Mutations in a minibinder against chorismate mutase

The target was chorismate mutase from Calorimonas adulescens: MGDERMVRGIRGATTCENTAASIEEAVMELTSAMMEENDVAPEDVACIIYSVTSDIDAVFPASCARKLGLNNVALLDVQEMAKPGDLHHCIRALMLVNTDKRQDEMRFVYLREAEALRPDKVGK

The starting minibinder was: NSSGESDEERRERGEKILAMLKKALNSDEVTVVRAAIKGLVRLARRMKNYEEALELLKEYLEKYKDNEELREALEWAIIMVEAWIRAAQ

The two are predicted to dock like this:
Amino acid sequence: MGDERMVRGIRGATTCENTAASIEEAVMELTSAMMEENDVAPEDVACIIYSVTSDIDAVFPASCARKLGLNNVALLDVQEMAKPGDLHHCIRALMLVNTDKRQDEMRFVYLREAEALRPDKVGK
Amino acid sequence: NSSGESDEERRERGEKILAMLKKALNSDEVTVVRAAIKGLVRLARRMKNYEEALELLKEYLEKYKDNEELREALEWAIIMVEAWIRAAQ
Repeated sequence: MGDERMVRGIRGATTCENTAASIEEAVMELTSAMMEENDVAPEDVACIIYSVTSDIDAVFPASCARKLGLNNVALLDVQEMAKPGDLHHCIRALMLVNTDKRQDEMRFVYLREAEALRPDKVGK
Repeated sequence: NSSGESDEERRERGEKILAMLKKALNSDEVTVVRAAIKGLVRLARRMKNYEEALELLKEYLEKYKDNEELREALEWAIIMVEAWIRAAQ
């Protein structure tokens, strides 16, 4: 009962300056926080997709994430949809994990100025 | 919580996350170390193993005491964890 491992999705977002150092710190902070808040060991991370807003291009987020030692994790960087009014300087992450937790137990992580993207704040 | 995950399972996974963070804490890149310090503090709050986290932070403070930026980050981390220890008593 509830011990079957399933794939679950965890969302995260943060902001940073467009420099290699700032992006690296932000990506490492966000990635570790998503794992910590959901009790996800490195071997249970299947993949991470990072998106960046058009004003973030100094370094690949995925290359920064590898410095956490996530060497067997599939990593992909993509361009975020350019919607007018969207948050600037934003890195979003979608992490797919193997877990025995339910999807409604996943804790999504919004750091720095990306707290504005929390579901409970979007309609305000 | 109702996840079917025991406190022992959370601690076991936390130890694996800690191992990942320790590798980053020993990096020669200041930004990597600084991010790992933040990760260690967050992990300590999640695992509630404040005494173990405090001892580890003190070890890294000794290692990085001559790097002003990292020393300051570690000193702030220690202050936060010490406050959590007092609040948990």

All structures and binding effects described here were computed with a model that scored the interface, and none was measured.

The first candidate combined R13E in the binder's first helix with G39I in its second, and computed binding went down sharply. R13 had rested against target D39, while G39 had only grazed target S32 and E36. The candidate could not be placed reliably on the target. Glutamate may have been repelled by the aspartate, or isoleucine may have needed more room than glycine left, but the two effects could not be separated.

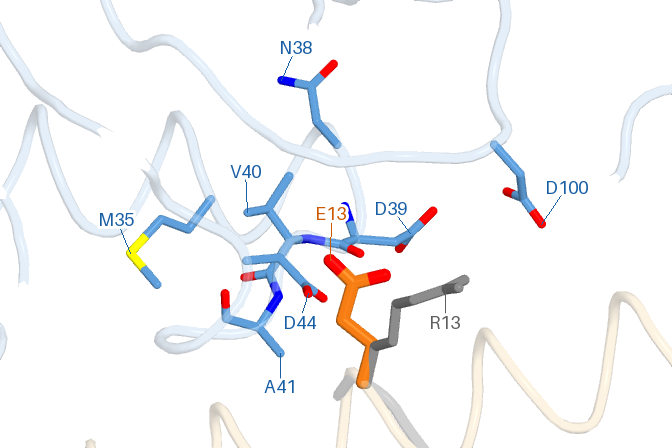
R13E laid onto the earlier design's pose, with the old side chain in gray, the new one in orange and target residues, including D39, A41 and D44, in blue. Here and below, any dashes link polar atoms that lie close in one sampled model; only those that persist from model to model count as bonds in the text.

With A35G, in the second helix, predicted affinity was far lower than for the starting design. The alanine had sat against E25 and M28 on a target helix, and no dependable binding mode emerged without it. Its methyl group probably filled a small space at the interface, and glycine's flexibility may also have weakened the binder's helix.

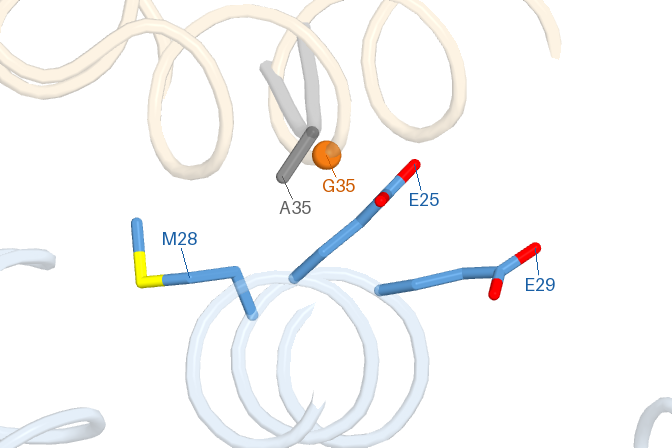
A35G with target E25, M28 and E29.

I17R, in the first helix, was expected to reduce affinity greatly. The isoleucine had lain against target E36 and V40, and the arginine variant had no trustworthy placement. A compact hydrophobic side chain suits a valine and the carbon stem of a glutamate, whereas a long, charged one was probably hard to accommodate there, even with an acid nearby.

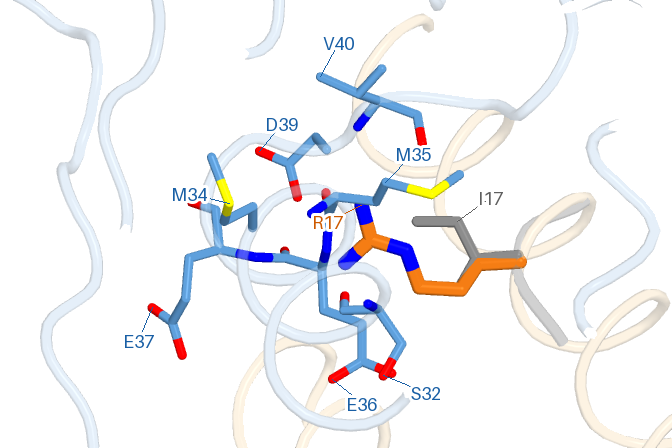
I17R laid onto the earlier design's pose, near target M35, E36, D39 and V40.

R42A was far inferior to the starting design by the score. From the second helix, R42 had leaned on target A33 and E36 and formed salt bridges with target E36 and E37. Alanine has neither the reach nor the charge to engage those acids, which may explain why the position of this binder was left uncertain.

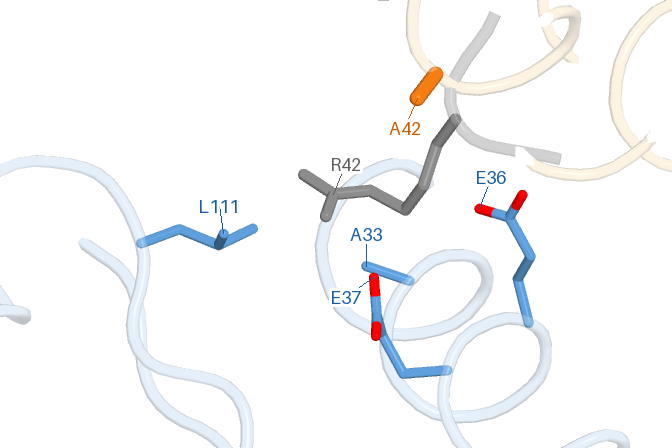
R42A with target A33, E36, E37 and L111.

With E5M, in the binder's N-terminal loop, computed binding went up. The glutamate had made a salt bridge with target K101 but had also sat close to the negative charge of target D39. Methionine nestled against both, suggesting that relief from repulsion and added packing outweighed the lost ion pair. Elsewhere, binder R13 gained a salt bridge with target D44, and binder R46 gained a hydrogen bond to the backbone of target E36 and contact with target E37. This candidate became the working design.

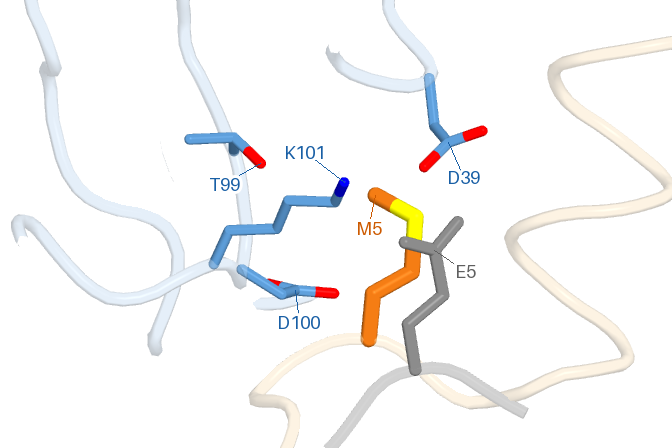
E5M with target D39, T99, D100 and K101.

R13K left predicted affinity essentially unchanged from the working design. Lysine kept the salt bridge with target D44 and the contact with target D39, and it remained near the like charge of target R5. It gave up arginine's packing against target A41 and D44, apparently at little cost, so charge seemed to matter more here than exact shape. The mutation was not kept.

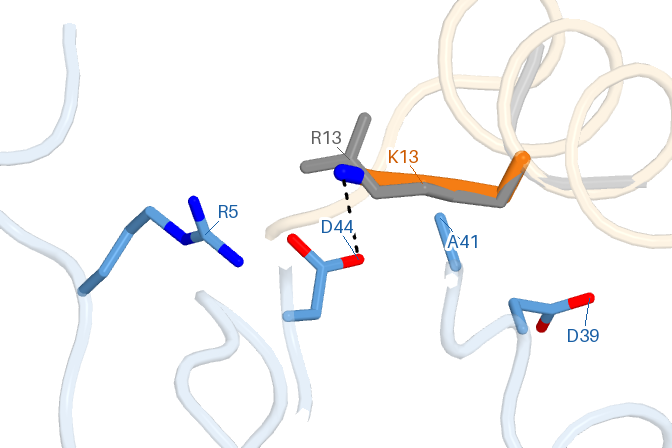
R13K with target R5, D39, A41 and D44.

M47Q, in the second helix, was about level with the working design by the score. Methionine had made no lasting contact with the target, and glutamine only brushed target D39. Binder R10 lost its salt bridge to that aspartate, and binder R46 its hydrogen bond to the backbone of target E36. The contacts did not explain why those losses cost so little. M47 stayed.

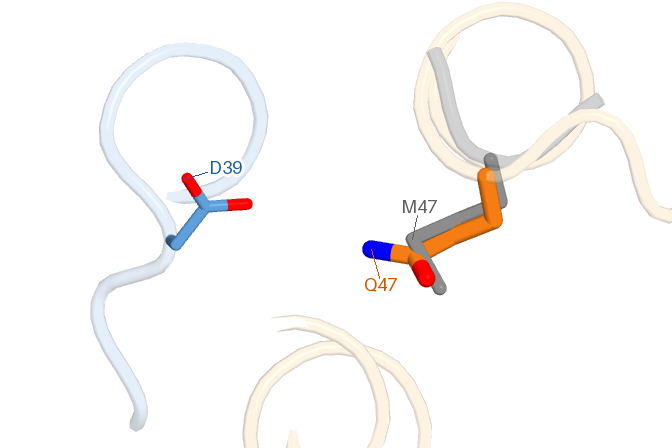
M47Q with target D39.

Pairing L21I in the first helix with R46E in the second gave a much lower predicted affinity. L21 had been only marginally in touch with target S32 and E36. R46 had hydrogen-bonded to the backbone of target E36 and E37 and formed a salt bridge with target D39, despite lying near target K101 and R107. No reliable complex was obtained. The charge reversal was the likelier cause, since it would put a carboxylate among acids and backbone carbonyls, although L21I may have contributed.

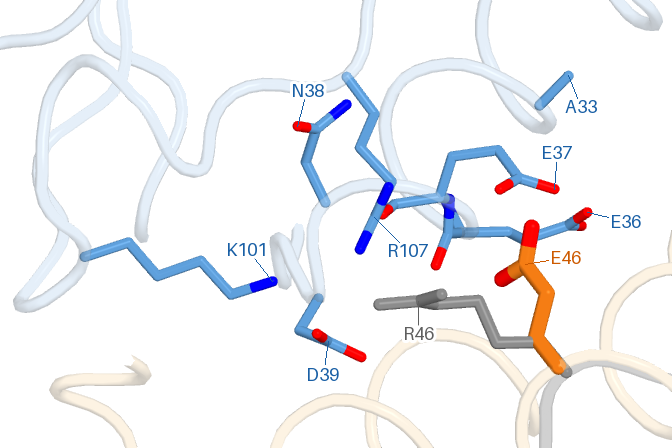
R46E laid onto the earlier design's pose, near target E36, E37, D39, K101 and R107.

Computed binding fell steeply with I17K. In place of the isoleucine's fit against target E36 and V40, there was no well-defined pose to inspect. Lysine is slimmer than arginine but fared similarly, consistent with a site that prefers a compact, nonpolar side chain.

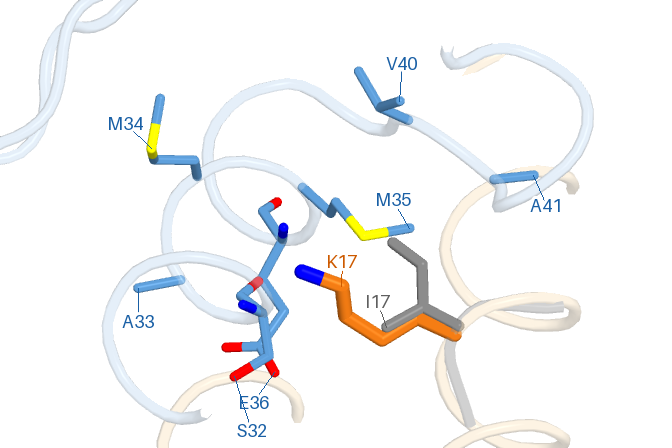
I17K laid onto the earlier design's pose, near target S32, M35, E36 and V40.

V32I, in the second helix, was expected to have little effect on affinity. Valine had contacted target M28 and K67, and isoleucine kept both while also reaching target E24. There seemed to be room for the extra carbon but no reward for it, and the working design retained valine.

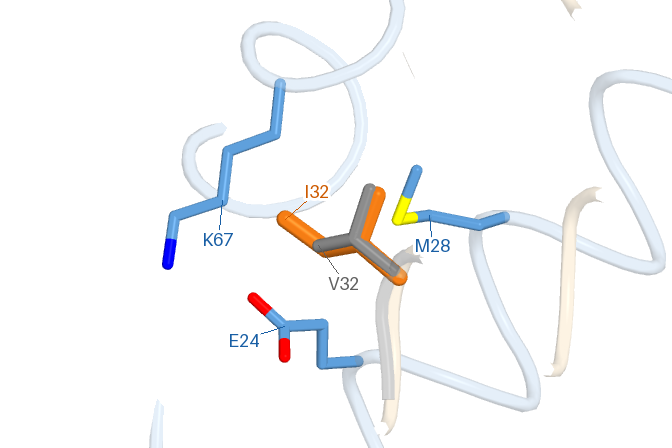
V32I with target E24, M28 and K67.

T31A and L43H were introduced together in the second helix, and predicted affinity was higher. T31 had touched target A21 and hydrogen-bonded to target E24; alanine gave up that bond and settled against target A21, E24 and E25. H43 preserved the leucine's contact with target E36 and added a hydrogen bond to it. Binder K38 also gained a salt bridge with target E29, while binder V32 exchanged its contact with target K67 for one with target E24. The smaller alanine may have let the helices sit closer, and histidine may have suited an acidic neighbour better than leucine, but neither mutation was tested alone. Both joined E5M in the working design.

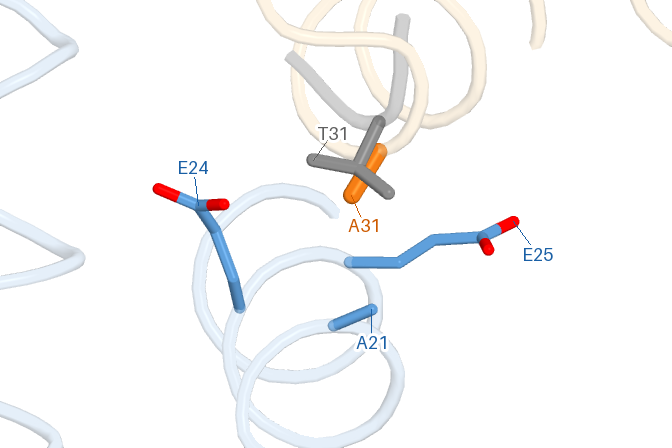
T31A with target A21, E24 and E25.

The candidate carrying S2R and R13L was far inferior to this new working design by the score. In the N-terminal loop, S2 had made a backbone hydrogen bond to target R102, whereas arginine found no stable partner. L13 lay against target D39 and A41 but could not replace the salt bridge to target D44. The binder shifted, losing the hydrogen bonds from its S3 and G4 to target E105 and the contact between its M5 and target D39. A need for positive charge at position 13 would fit the earlier results, though the disturbed loop could also have been responsible.

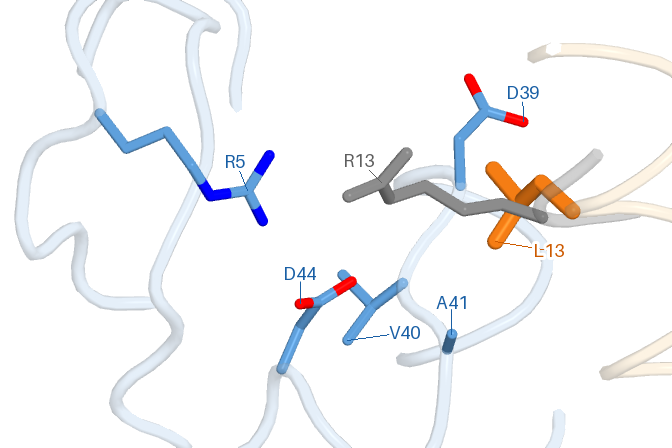
R13L with target R5, D39, V40, A41 and D44.

Combining I17R with A35G sent computed binding far down. In the working design, I17 rested on target E36, D39 and V40, and A35 on target E25, M28 and E29. The double mutant could not be positioned with any certainty, in keeping with what each mutation had done alone.

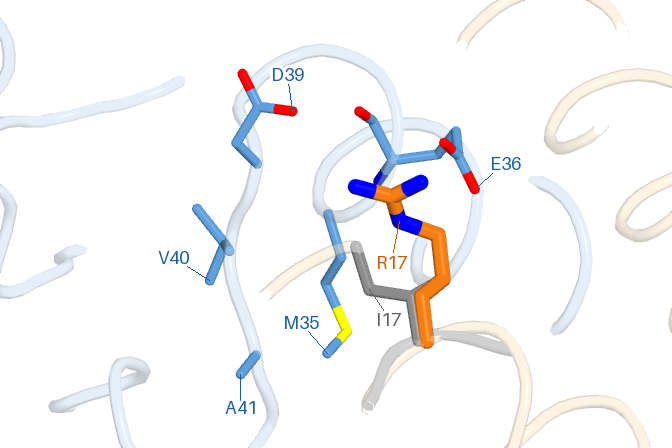
I17R laid onto the earlier design's pose, near target E36, D39, V40 and A41.

S3A with R46N was expected to reduce affinity substantially. S3 had hydrogen-bonded to target E105, and alanine still did so through the backbone, although binder S2 lost its bond to target R102. The change at position 46 was larger. Arginine had formed salt bridges with target E37 and D39 and a hydrogen bond to the backbone of target E36, while asparagine scarcely reached E36. The short, neutral side chain probably accounted for much of the loss, though it was not tested separately.

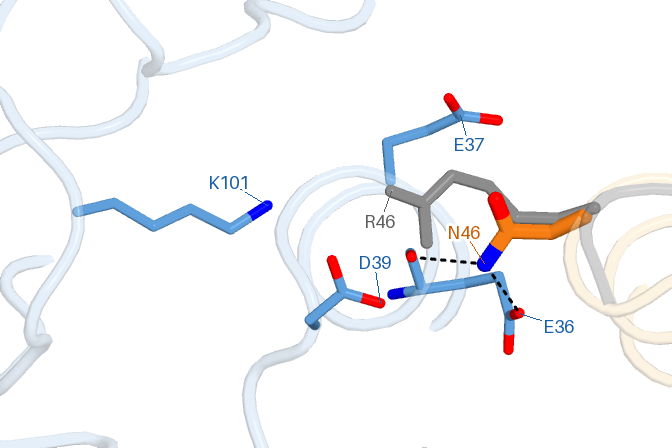
R46N with target E36, E37, D39 and K101.

Predicted affinity was far lower with I17Y. The isoleucine had fitted against target E36, D39 and V40, and the tyrosine variant yielded no convincing complex. Because tyrosine is uncharged, charge alone could not explain the results at this position. Arginine, lysine and tyrosine are all longer than isoleucine and have polar ends, so size, polarity or both were plausible causes.

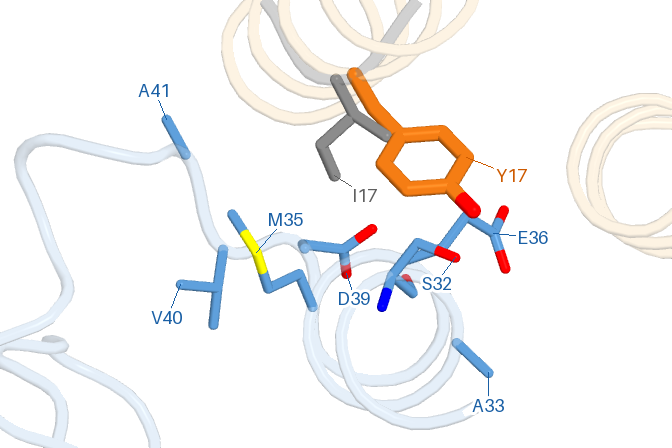
I17Y with target residues including M35, E36, D39 and V40.

When S3N was paired with I17R, computed binding dropped heavily. The binder moved to a different pose in which neither new side chain held a contact, so the bond from position 3 to target E105 and the packing at position 17 were gone. Binder S2, G4 and M5 also let go of target R102, E105 and K101, respectively. Given its earlier result, I17R could have been enough to cause the drop, leaving the effect of S3N unknown.

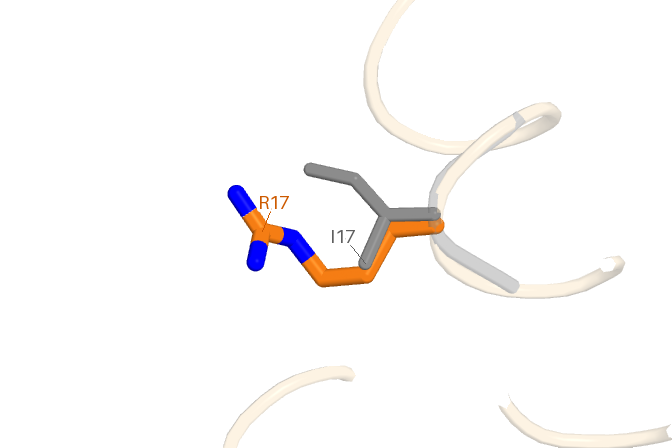
I17R with the old binder laid onto the new pose and no target residues drawn.

S3N together with R46V was markedly inferior by the score. These mutations replaced the serine that bonded to target E105 and the arginine that engaged target E36, E37 and D39, and the resulting pose was too uncertain to interpret. Valine is short, uncharged and a relatively poor helix former, so it seemed ill suited to that acidic patch, but S3N may have shared the blame.

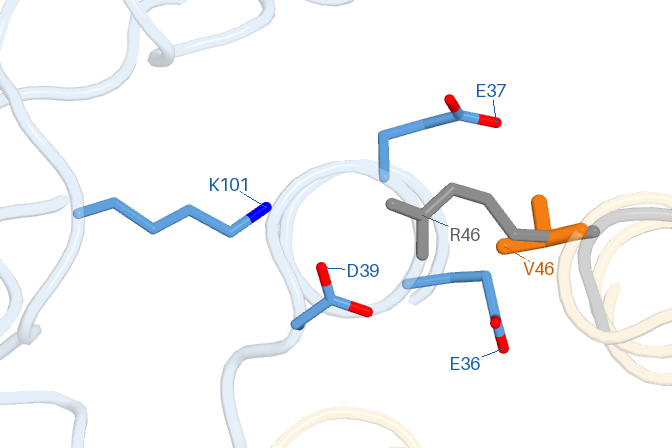
R46V laid onto the earlier design's pose, near target E36, E37, D39 and K101.

E12R and R13K, neighbours in the first helix, made no appreciable difference to computed binding. Position 12 had no persistent target contact as either glutamate or arginine. K13 again stood in for arginine, touching target D39 and pairing with target D44 while remaining close to target R5. Neither mutation was carried forward.

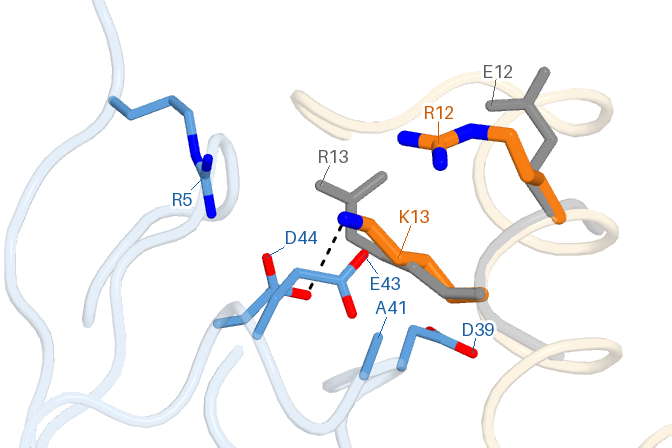
R13K and E12R with target R5, D39, A41, E43 and D44.

For S3H with R46Y, predicted affinity was much lower. S3 had bonded to target E105 and R46 had paired with target E37 and D39, but no new contacts could be assigned reliably. Tyrosine offers bulk and a hydroxyl without a positive charge, which may have been the missing ingredient. As with every replacement of R46, however, a second mutation clouded the interpretation.

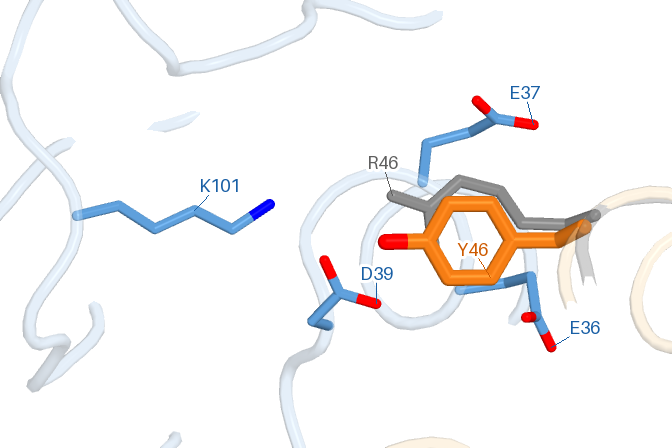
R46Y laid onto the earlier design's pose, near target E36, E37, D39 and K101.

The best design overall carried E5M, T31A and L43H. Its predicted affinity was far higher than that of the starting design, and its interface was modelled with confidence.

Its sequence was: NSSGMSDEERRERGEKILAMLKKALNSDEVAVVRAAIKGLVRHARRMKNYEEALELLKEYLEKYKDNEELREALEWAIIMVEAWIRAAQ

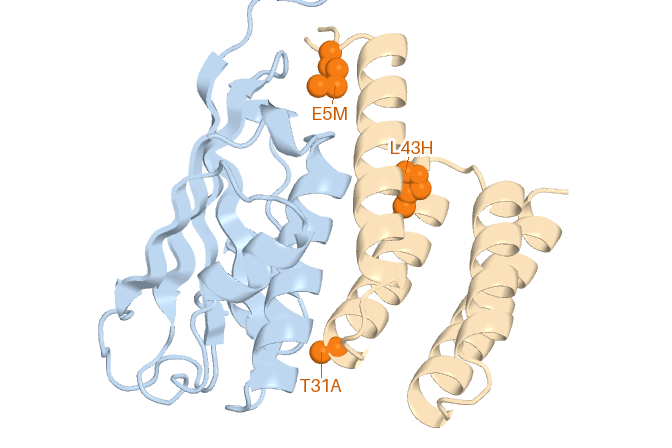
The whole final complex, with the target in pale blue, the binder in pale orange and the side chains from E5M, T31A and L43H as orange spheres.

Taken together, the predictions favored a binder that met this largely acidic surface with positive side chains arranged around compact nonpolar ones. Binder R42 paired with target E37, binder R46 with target E37 and D39, and either arginine or lysine at binder position 13 with target D44. Binder R10, K16, R34 and K38 made further salt bridges to target acids, although they were never varied. For packing, the predictions favored isoleucine at binder position 17 against target E36 and V40, alanine at 35 against target E25 and M28, and either valine or isoleucine at 32. They also preferred methionine to glutamate at binder position 5, beside target D39 and K101, and favored the combination of a small alanine at 31 with a hydrogen-bonding histidine at 43.

The binder changes that the predictions most clearly disfavored were a long charged or aromatic residue at 17, glycine at 35 and alanine at 42. Removing or reversing the positive charge at 13 or 46 also looked best avoided, although that evidence came entirely from paired mutations.